# Reading a nanobody interface with a DUF4440 protein

The nanobody covers a mixed surface on its target, a DUF4440 domain-containing protein from Ignavibacteria. One side of a helix and several neighbouring strands present acidic side chains, while a proline and aromatic rings offer nonpolar surface nearby. All structures and binding outcomes here come from computer predictions of the complex, and none has been measured.

Target sequence: MSPNEIIIKKERTILDRWITGDTFGFIEAAADEITYFDPGLEKRCTGKKEFQNWFSSFNGTFSFPDYELIDPQVQMHGDVGVLTFNFVGFMQDGSKEYWNSTEVYKLMEGEWKLIHSHWSQTKPKR

Starting nanobody: DVQLQESGGGLVQAGGSLRLSCAASGSISDFRAMGWWRQAPGKEREFVARIDEDGTTNLADSVKGRFTISIDSAENTLALQMNRLKPEDTAVYYCFAVADNLYWGQGTQVTVSS

Predicted starting complex, target first:
């Protein structure tokens, strides 16, 4: 399995858990040095402690039926992979949520760890 | 358009079992995911179980080890086997399927008496 396939599979596993209300997939994947941007955060989340506090604060509080990862791509440079994709969430009320994501993984002691994550909301073309 | 029809609900004593089925109007192999949510009186609808097109399953923590989700390709149905039922499992259970859009069934009542 290529590094690209490993990273994409790791992201899908994390997301499969997340949509069921289990945010610990993100926490477990995070490196100590992680940085994170989310529209719900006014400032950059810095370090695993802040990241953990953010994700555990809504663990088990909401979920949605399914998602689609669109055109996931990984740009590899040495032990770093930059994963980007478009995302569609299928909400329980039948609406869809559209997001873009950048997920930066680094190979650390034989394991791909998340060192940066940025989620931004977008909207469908008019 | 996708139509989903649940069956198998009913009244059961605590500790008992029920098997829910969901029949779909198209080939189940065409869906990205299928699964079950439930709604107890006075509560919001909550996730129970899902299965994706690769056969990967996810279950809510509250039902892990008691419930099993599966697809019967020969019958073109989704199933939820519910064992060791508790009064807390009392709810309307809704089947869902995702293709181009999300589709819901009408729901089936499960009542677990103590």
């Amino acid at each position: 399995m290529s590094p690209n396939e490993i990273i994409i599979k790791k992201e899908r596993t994390i997301l499969d858990r997340w949509i069921t209300g289990d945010t610990f997939g993100f926490i477990e994947a995070a490196a100590d040095e992680i940085t994170y941007f989310d529209p719900g955060l006014e400032k950059r989340c810095t370090g695993k402690k802040e990241f953990q506090n953010w994700f555990s604060s809504f663990n088990g509080t909401f979920s949605f039926p399914d998602y689609e990862l669109i055109d996931p791509q990984v740009q590899m440079h040495g032990d770093v992979g930059v994963l980007t994709f478009n995302f569609v969430g299928f909400m329980q009320d039948g609406s869809k949520e559209y997001w873009n994501s950048t997920e930066v993984y680094k190979l650390m002691e034989g394991e791909w760890k998340l060192i940066h994550s940025h989620w931004s909301q977008t909207k469908p073309k008019r | 358009d996708v139509q989903l029809q649940e069956s198998g609900g009913g009244l059961v004593q605590a500790g008992g079992s029920l098997r829910l089925s969901c029949a779909a109007s198209g080939s189940i192999s065409d869906f990205r995911a299928m699964g079950w949510w439930r709604q107890a009186p006075g509560k919001e609808r909550e996730f129970v179980a899902r299965i994706d097109e690769d056969g990967t399953t996810n279950l809510a923590d509250s039902v892990k080890g008691r419930f099993t989700i599966s697809i019967d390709s020969a019958e073109n149905t989704l199933a939820l086997q519910m064992n060791r039922l508790k009064p807390e499992d009392t709810a309307v259970y809704y089947c869902f399927a995702v293709a181009d859009n999300l589709y819901w069934g009408q729901g089936t009542q499960v009542t677990v008496s103590s």

Residues are numbered sequentially along each chain, without an antibody numbering scheme. The binder uses both its framework and its three variable loops, CDR1 to CDR3. At the start, its Arg32 and Arg50 form salt bridges to the acidic patch of target Asp16, Asp66 and Glu68, and its Trp37, Phe96, Leu102 and Trp104 gather around target Pro65.

Every change is made in the binder. Each variant is built on and compared with the baseline, the best design so far, and its changes carry forward only if it becomes the new baseline.

## Phe96Ser and Leu102Tyr

Would Phe96Ser with Leu102Tyr hurt the binder's grip? Yes, predicted binding is far weaker. Both original CDR3 side chains rest against target Pro65, and the variant has no reliable placement on the target. Shrinking one and enlarging the other may spoil the fit around the proline, but their effects cannot be separated.

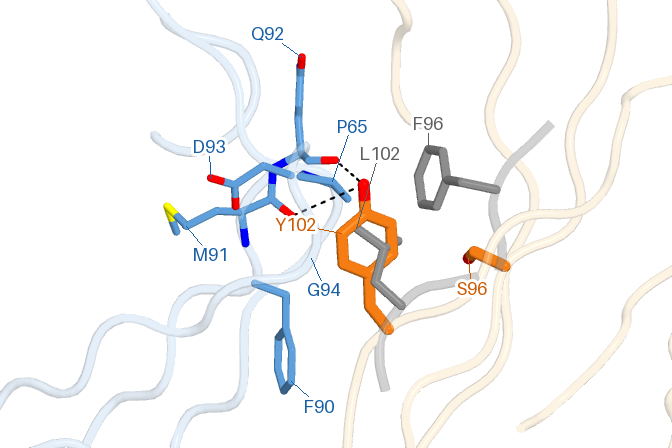
Phe96Ser and Leu102Tyr near target Pro65, Phe90 and Gln92, with old side chains in gray, new ones in orange and target residues in blue. Here and below, any dashes link polar atoms that lie close in one sampled model; the text counts only contacts that most of the models share.

## Leu102Met

Is it true that the Leu102Met variant binds more poorly than the baseline? Yes, it is predicted to bind far more poorly. Binder Leu102 lies against target Pro65 and Gln92, and this change alone leaves the pose uncertain. Methionine is also nonpolar, but longer and unbranched, which suggests that shape matters here.

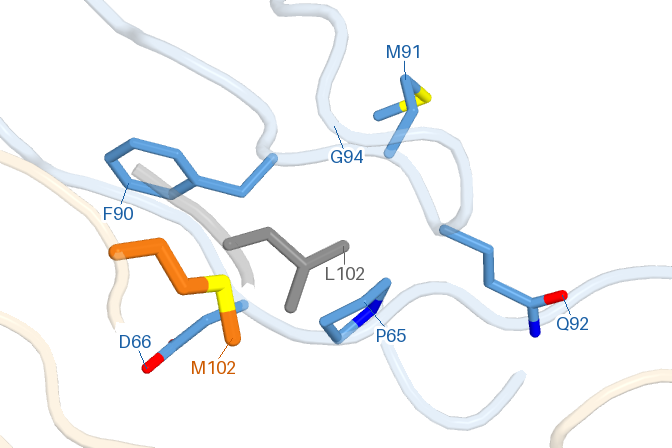
Leu102Met beside target Pro65, Phe90 and Gln92.

## Phe96Trp and Ala99Thr

Would Phe96Trp with Ala99Thr count as affinity maturation? No, computed affinity falls. The tryptophan keeps the contact with target Pro65 and also reaches Asp66. Binder Ala99 only grazes target Phe90, and threonine finds no consistent partner. The larger ring may crowd the aspartate, though neither change is tested alone.

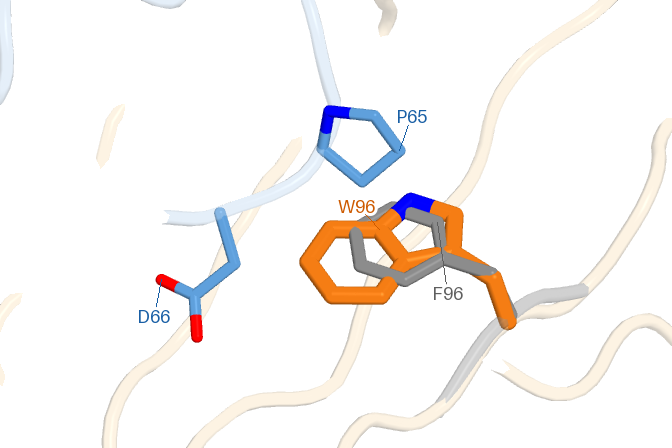
Phe96Trp next to target Pro65 and Asp66.

## Thr56Val

Consider Thr56Val: does it raise, lower or preserve binding? It raises predicted binding and becomes the new baseline. In CDR2, threonine and valine alike only brush target Asp16, so the local contacts do not explain the benefit of swapping a hydroxyl for a methyl. Elsewhere, binder framework residue Arg45 gains a contact with target Gln92.

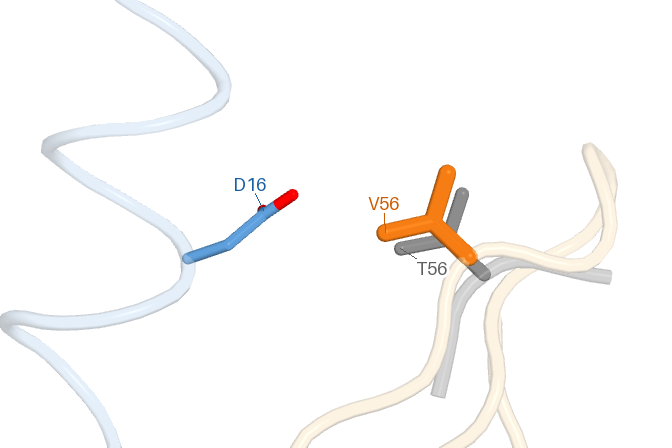
Thr56Val near target Asp16.

## Arg32Lys and Val98Ser

Would Arg32Lys with Val98Ser loosen the binder's hold? Yes, modelled binding weakens greatly. Arg32 in CDR1 forms a salt bridge with target Asp66 and leans on Glu68, whereas lysine hardly reaches target Asp66 and Tyr67. Serine gains a hydrogen bond to Asp66 but lacks valine's contact with target Phe90. Binder Ala33, Asn58 and Asp100 lose contacts too. Lysine's shorter reach is a plausible cause, although the serine may contribute.

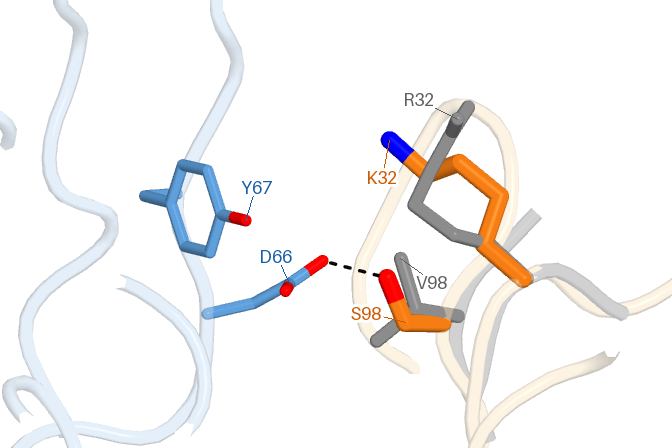
Arg32Lys and Val98Ser near target Asp66 and Tyr67, with the old binder laid onto the new pose.

## Asp100Leu

A colleague suspects that Asp100Leu weakens binding; do the predictions agree? No, predicted binding is comparable, and the baseline stays. This CDR3 position hydrogen-bonds to target Lys96 through its backbone both before and after. That probably explains why such different side chains serve equally well.

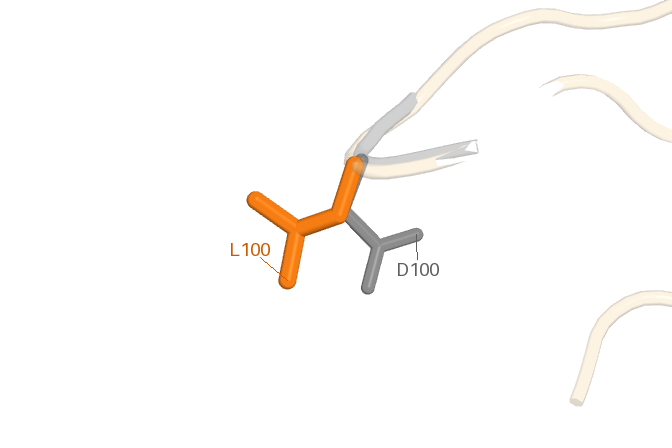
Asp100Leu, with no target residue close enough to be drawn.

## Asp52Asn

Is Asp52Asn an affinity-maturing change? Yes, predicted affinity improves, and it joins Thr56Val in the baseline. Asp52 in CDR2 holds a negative charge close to that of target Asp16. Asparagine is similar in size but neutral, and makes only glancing contact there. The gain likely comes from relieving repulsion, which needs no new bond.

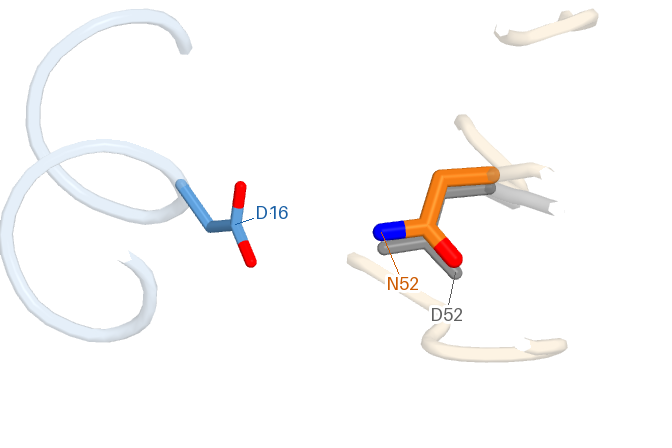
Asp52Asn beside target Asp16.

## Ala99Ser and Asp100Glu

Do Ala99Ser and Asp100Glu together raise, lower or preserve binding? They preserve it in the prediction and are not kept. Serine, like alanine, just skims target Phe90, and glutamate retains the backbone hydrogen bond to target Lys96. Neither CDR3 side chain appears to do much at the interface.

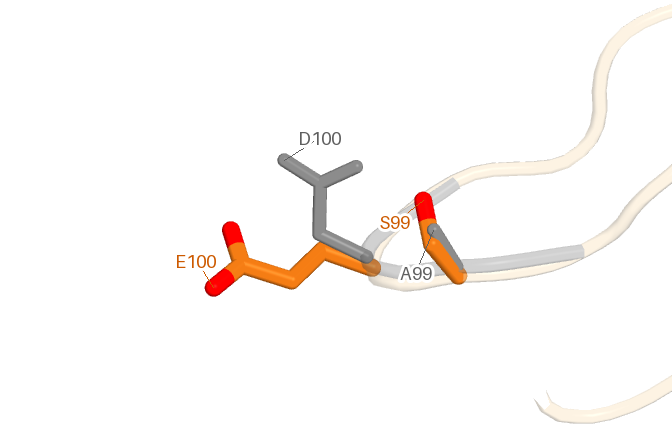
Ala99Ser and Asp100Glu, with no target residue near enough to be shown.

## Arg50Tyr and Leu102Thr

Would Arg50Tyr with Leu102Thr hurt the grip? Yes, expected binding drops sharply, and no dependable pose emerges. In the baseline, Arg50 of CDR2 bridges target Asp16 and Asp66, touches Ile19 and hydrogen-bonds to the backbone of Pro65. Tyrosine cannot supply that charge, while threonine offers less nonpolar surface than leucine to target Pro65 and Gln92. Either loss could be responsible.

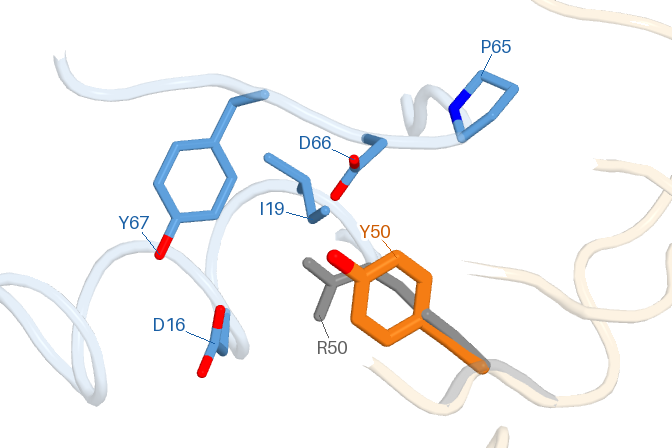
Arg50Tyr near target Asp16, Ile19 and Asp66, with the variant laid onto the earlier design's pose.

## Asn101Glu

Is it true that the Asn101Glu variant binds less well? No, computed binding is about the same, and the baseline stands. The hydrogen bond from this CDR3 position to target Lys96 becomes a salt bridge. The added attraction may be offset by the cost of drawing charged groups partly out of water.

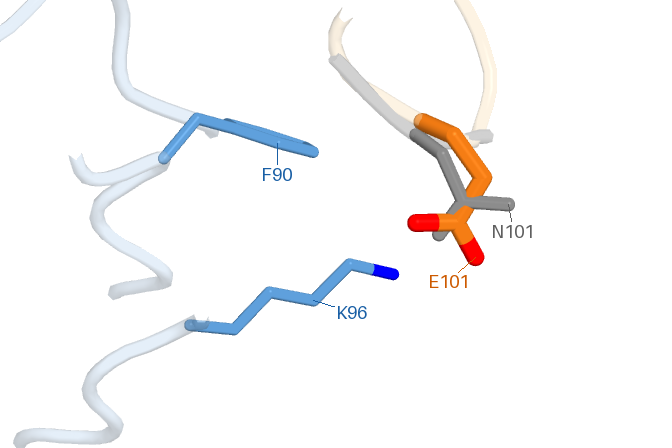
Asn101Glu with target Phe90 and Lys96.

## Arg50Val and Leu102Phe

Would Arg50Val with Leu102Phe mature affinity? No, predicted affinity erodes severely, and the binder cannot be placed with confidence. Valine has neither the length nor the charge to bridge target Asp16 and Asp66 as arginine does. Phenylalanine may also be too bulky for leucine's place against target Pro65 and Gln92, so the cause is unresolved.

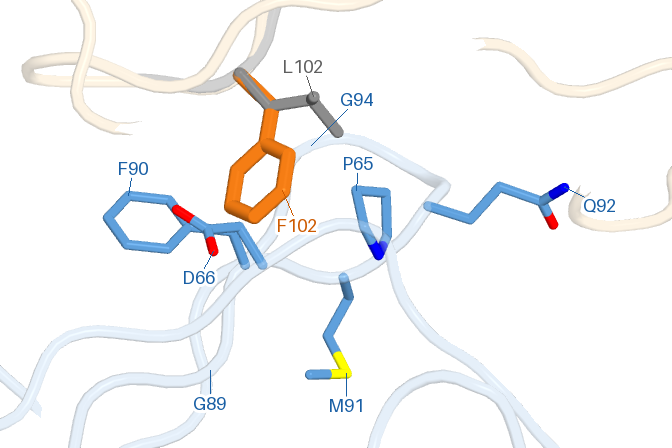
Leu102Phe near target Pro65, Phe90 and Gln92, with the variant superimposed on the earlier design's pose.

## Arg32Tyr

Consider Arg32Tyr: does binding rise, fall or hold? It falls steeply in the prediction, leaving no trustworthy pose. In this baseline, binder Arg32 hydrogen-bonds to the backbone of target Tyr67 and lies along Glu68. A rigid, neutral ring seems a poor substitute for a flexible, positive side chain beside this acidic strand.

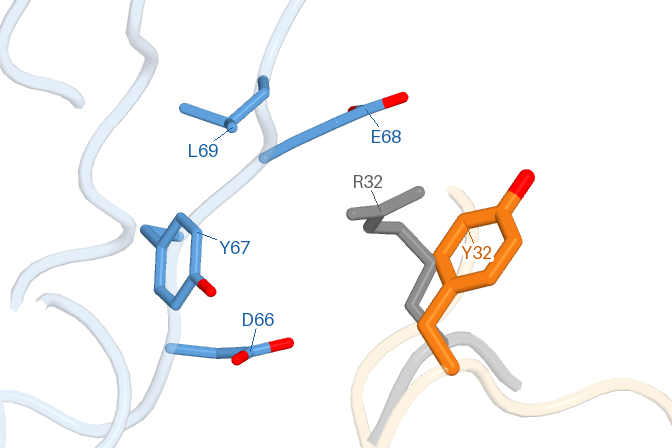
Arg32Tyr beside target Asp66, Tyr67 and Glu68.

## Ala33Ser and Asn101Asp

Would Ala33Ser with Asn101Asp weaken the binder's hold? No, binding is expected to hold steady, and neither change is kept. In CDR1, serine hydrogen-bonds to target Asp66 where alanine simply touches it, and the new aspartate turns the hydrogen bond with target Lys96 into a salt bridge. However, binder Arg32 and Arg50 lose their hydrogen bonds to the target backbone, so gains and losses may cancel.

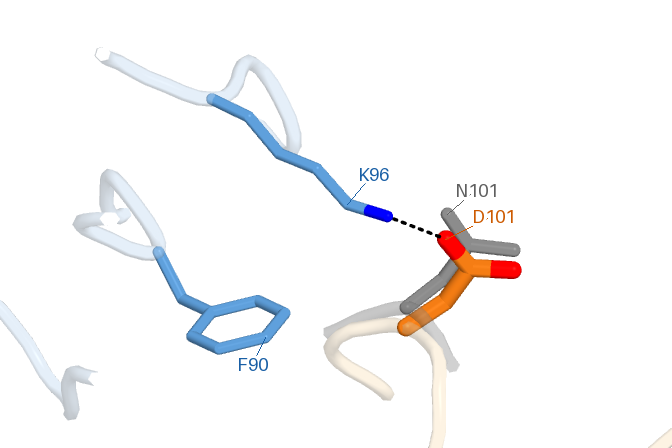
Asn101Asp near target Phe90 and Lys96.

## Phe96Asp and Leu102Val

A colleague expects Phe96Asp with Leu102Val to bind more poorly; is that so? No, modelled binding is comparable, and the baseline is unchanged. Aspartate keeps little of the ring's contact with target Pro65, while valine still meets Pro65 and trades target Gln92 for Phe90. Binder Trp104 leaves Pro65, but binder Val98 reaches it and Arg32 reaches Phe90. This repacking may compensate for the missing ring.

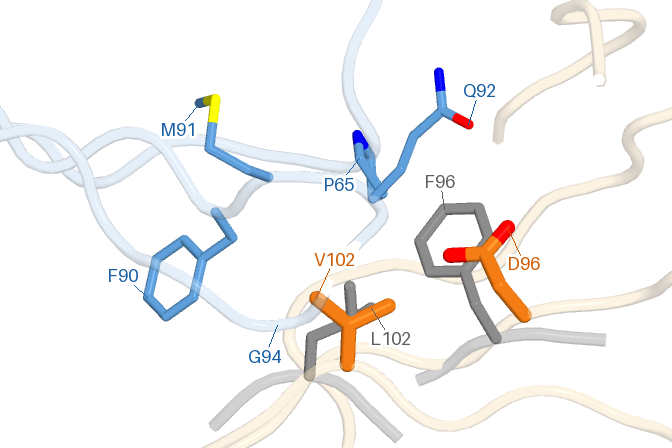
Phe96Asp and Leu102Val around target Pro65, Phe90 and Gln92.

## Val56Lys and Leu102Tyr

Do Val56Lys and Leu102Tyr amount to affinity maturation? No, computed affinity is far lower, with no convincing pose. Binder Val56 has only marginal contact with target Asp16, whereas Leu102 sits against target Pro65 and Gln92. Given the methionine result, the bulky tyrosine is the likelier culprit, though lysine is not cleared.

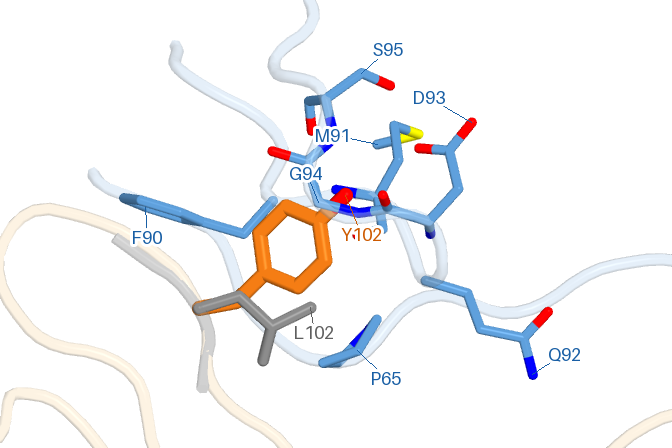
Leu102Tyr near target Pro65, Phe90 and Gln92, with the variant placed on the earlier design's pose.

## Arg50His

Does Arg50His raise, lower or preserve binding? It lowers predicted binding. Histidine still touches target Ile19 and makes a hydrogen bond to Asp66, but the salt bridges to target Asp16 and Asp66 vanish, as does the bond to the Pro65 backbone. Shorter and mostly neutral, histidine apparently does only part of arginine's job.

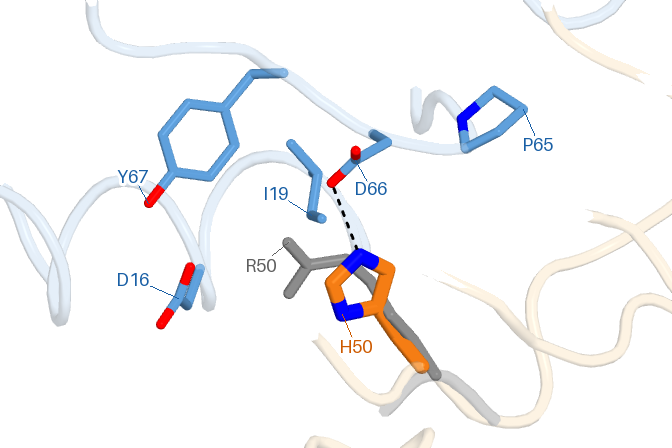
Arg50His among target Asp16, Ile19, Pro65 and Asp66.

## Asn58Arg

Would Asn58Arg hurt the grip? Yes, predicted binding is much weaker. Asn58 in CDR2 rests on the target helix at Asp16 and Thr20. Arginine keeps the Thr20 contact but lies against target Arg17 in place of Asp16. Bringing two positive side chains together probably carries a penalty, and the extra bulk may add to it.

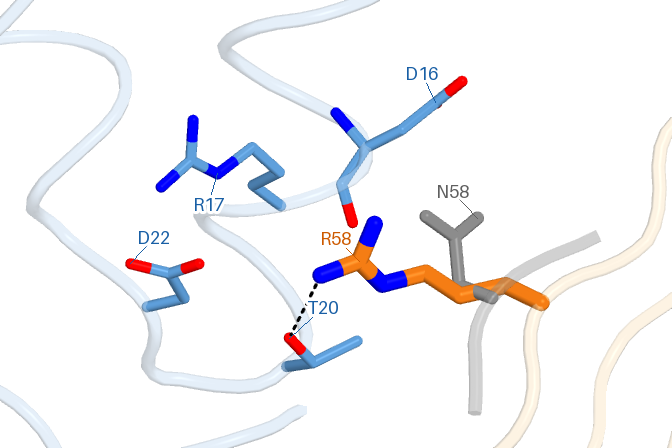
Asn58Arg beside target Asp16, Arg17 and Thr20.

## Thr57Ile and Val98Thr

Is it true that Thr57Ile with Val98Thr binds more poorly than the baseline? No, it is predicted to bind more strongly, and both changes are kept. Position 57 in CDR2 has no lasting target contact with either side chain. In CDR3, threonine keeps valine's branched shape and its packing against target Asp66 while adding a hydrogen bond to it. Contact with target Phe90 passes from this position to binder Arg32. The new bond is an appealing explanation, but serine makes it too in a far weaker variant, and neither change here is isolated.

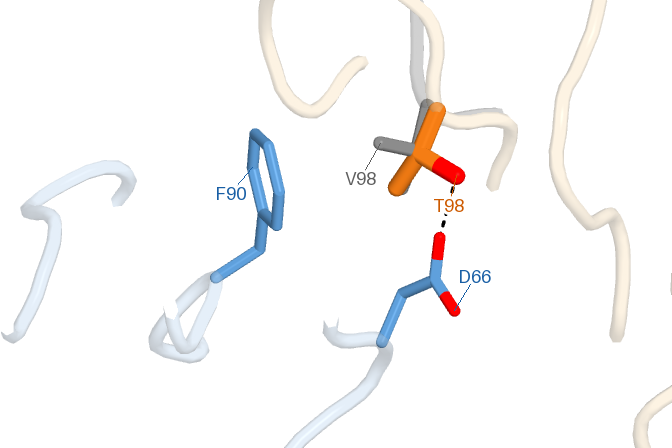
Val98Thr with target Asp66 and Phe90.

## Arg32Leu and Arg50His

Would Arg32Leu with Arg50His be considered affinity-maturing? No, expected affinity falls a long way, and the pose becomes uncertain. In the baseline, binder Arg32 pairs with target Asp66 and Glu68, and binder Arg50 with target Asp16 and Asp66. Replacing both presumably leaves the acidic patch without its positive partners, consistent with the losses from changing either arginine alone.

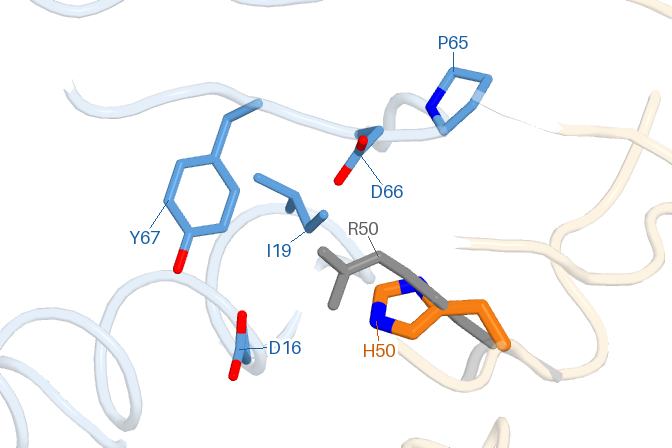
Arg50His near target Asp16, Ile19 and Asp66, with the variant overlaid on the earlier design's pose.

## The resulting design

The best design carries Asp52Asn, Thr56Val, Thr57Ile and Val98Thr. It is predicted to bind far better than the starting nanobody, and its interface is modelled with confidence.

Final sequence: DVQLQESGGGLVQAGGSLRLSCAASGSISDFRAMGWWRQAPGKEREFVARINEDGVINLADSVKGRFTISIDSAENTLALQMNRLKPEDTAVYYCFATADNLYWGQGTQVTVSS

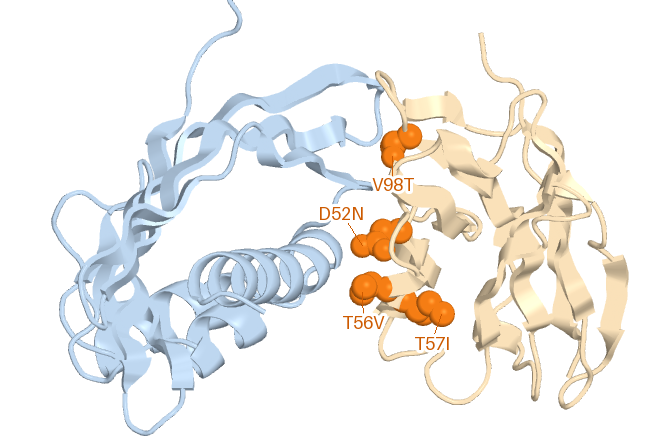
The whole final complex, with the target in pale blue, the binder in pale orange and side chains that differ from the start as orange spheres.

## What this target wants from a binder

The predictions favor arginine at binder positions 32 and 50, facing target Asp16, Asp66 and Glu68. Every variant that replaces either one fares worse. They also favor neutral asparagine over aspartate at binder position 52. Positive charge needs careful placement, however: arginine at binder position 58 meets target Arg17 and is best avoided.

Around target Pro65 and Gln92, the favored design keeps nonpolar packing from binder Trp37, Phe96, Leu102 and Trp104, although the two tryptophans are never varied. Position 102 appears to need a compact, branched, nonpolar side chain. Leucine suits it, and valine is tolerated alongside Phe96Asp, but methionine is strongly disfavored, as are the paired variants containing an aromatic residue or threonine there.

The predictions also favor valine at binder position 56, for reasons the contacts leave open, and the pairing of Ile57 with Thr98, whose hydroxyl reaches target Asp66. Binder positions 100 and 101 are more permissive: the first bonds through its backbone, and giving the second a salt bridge to target Lys96 brings no predicted gain.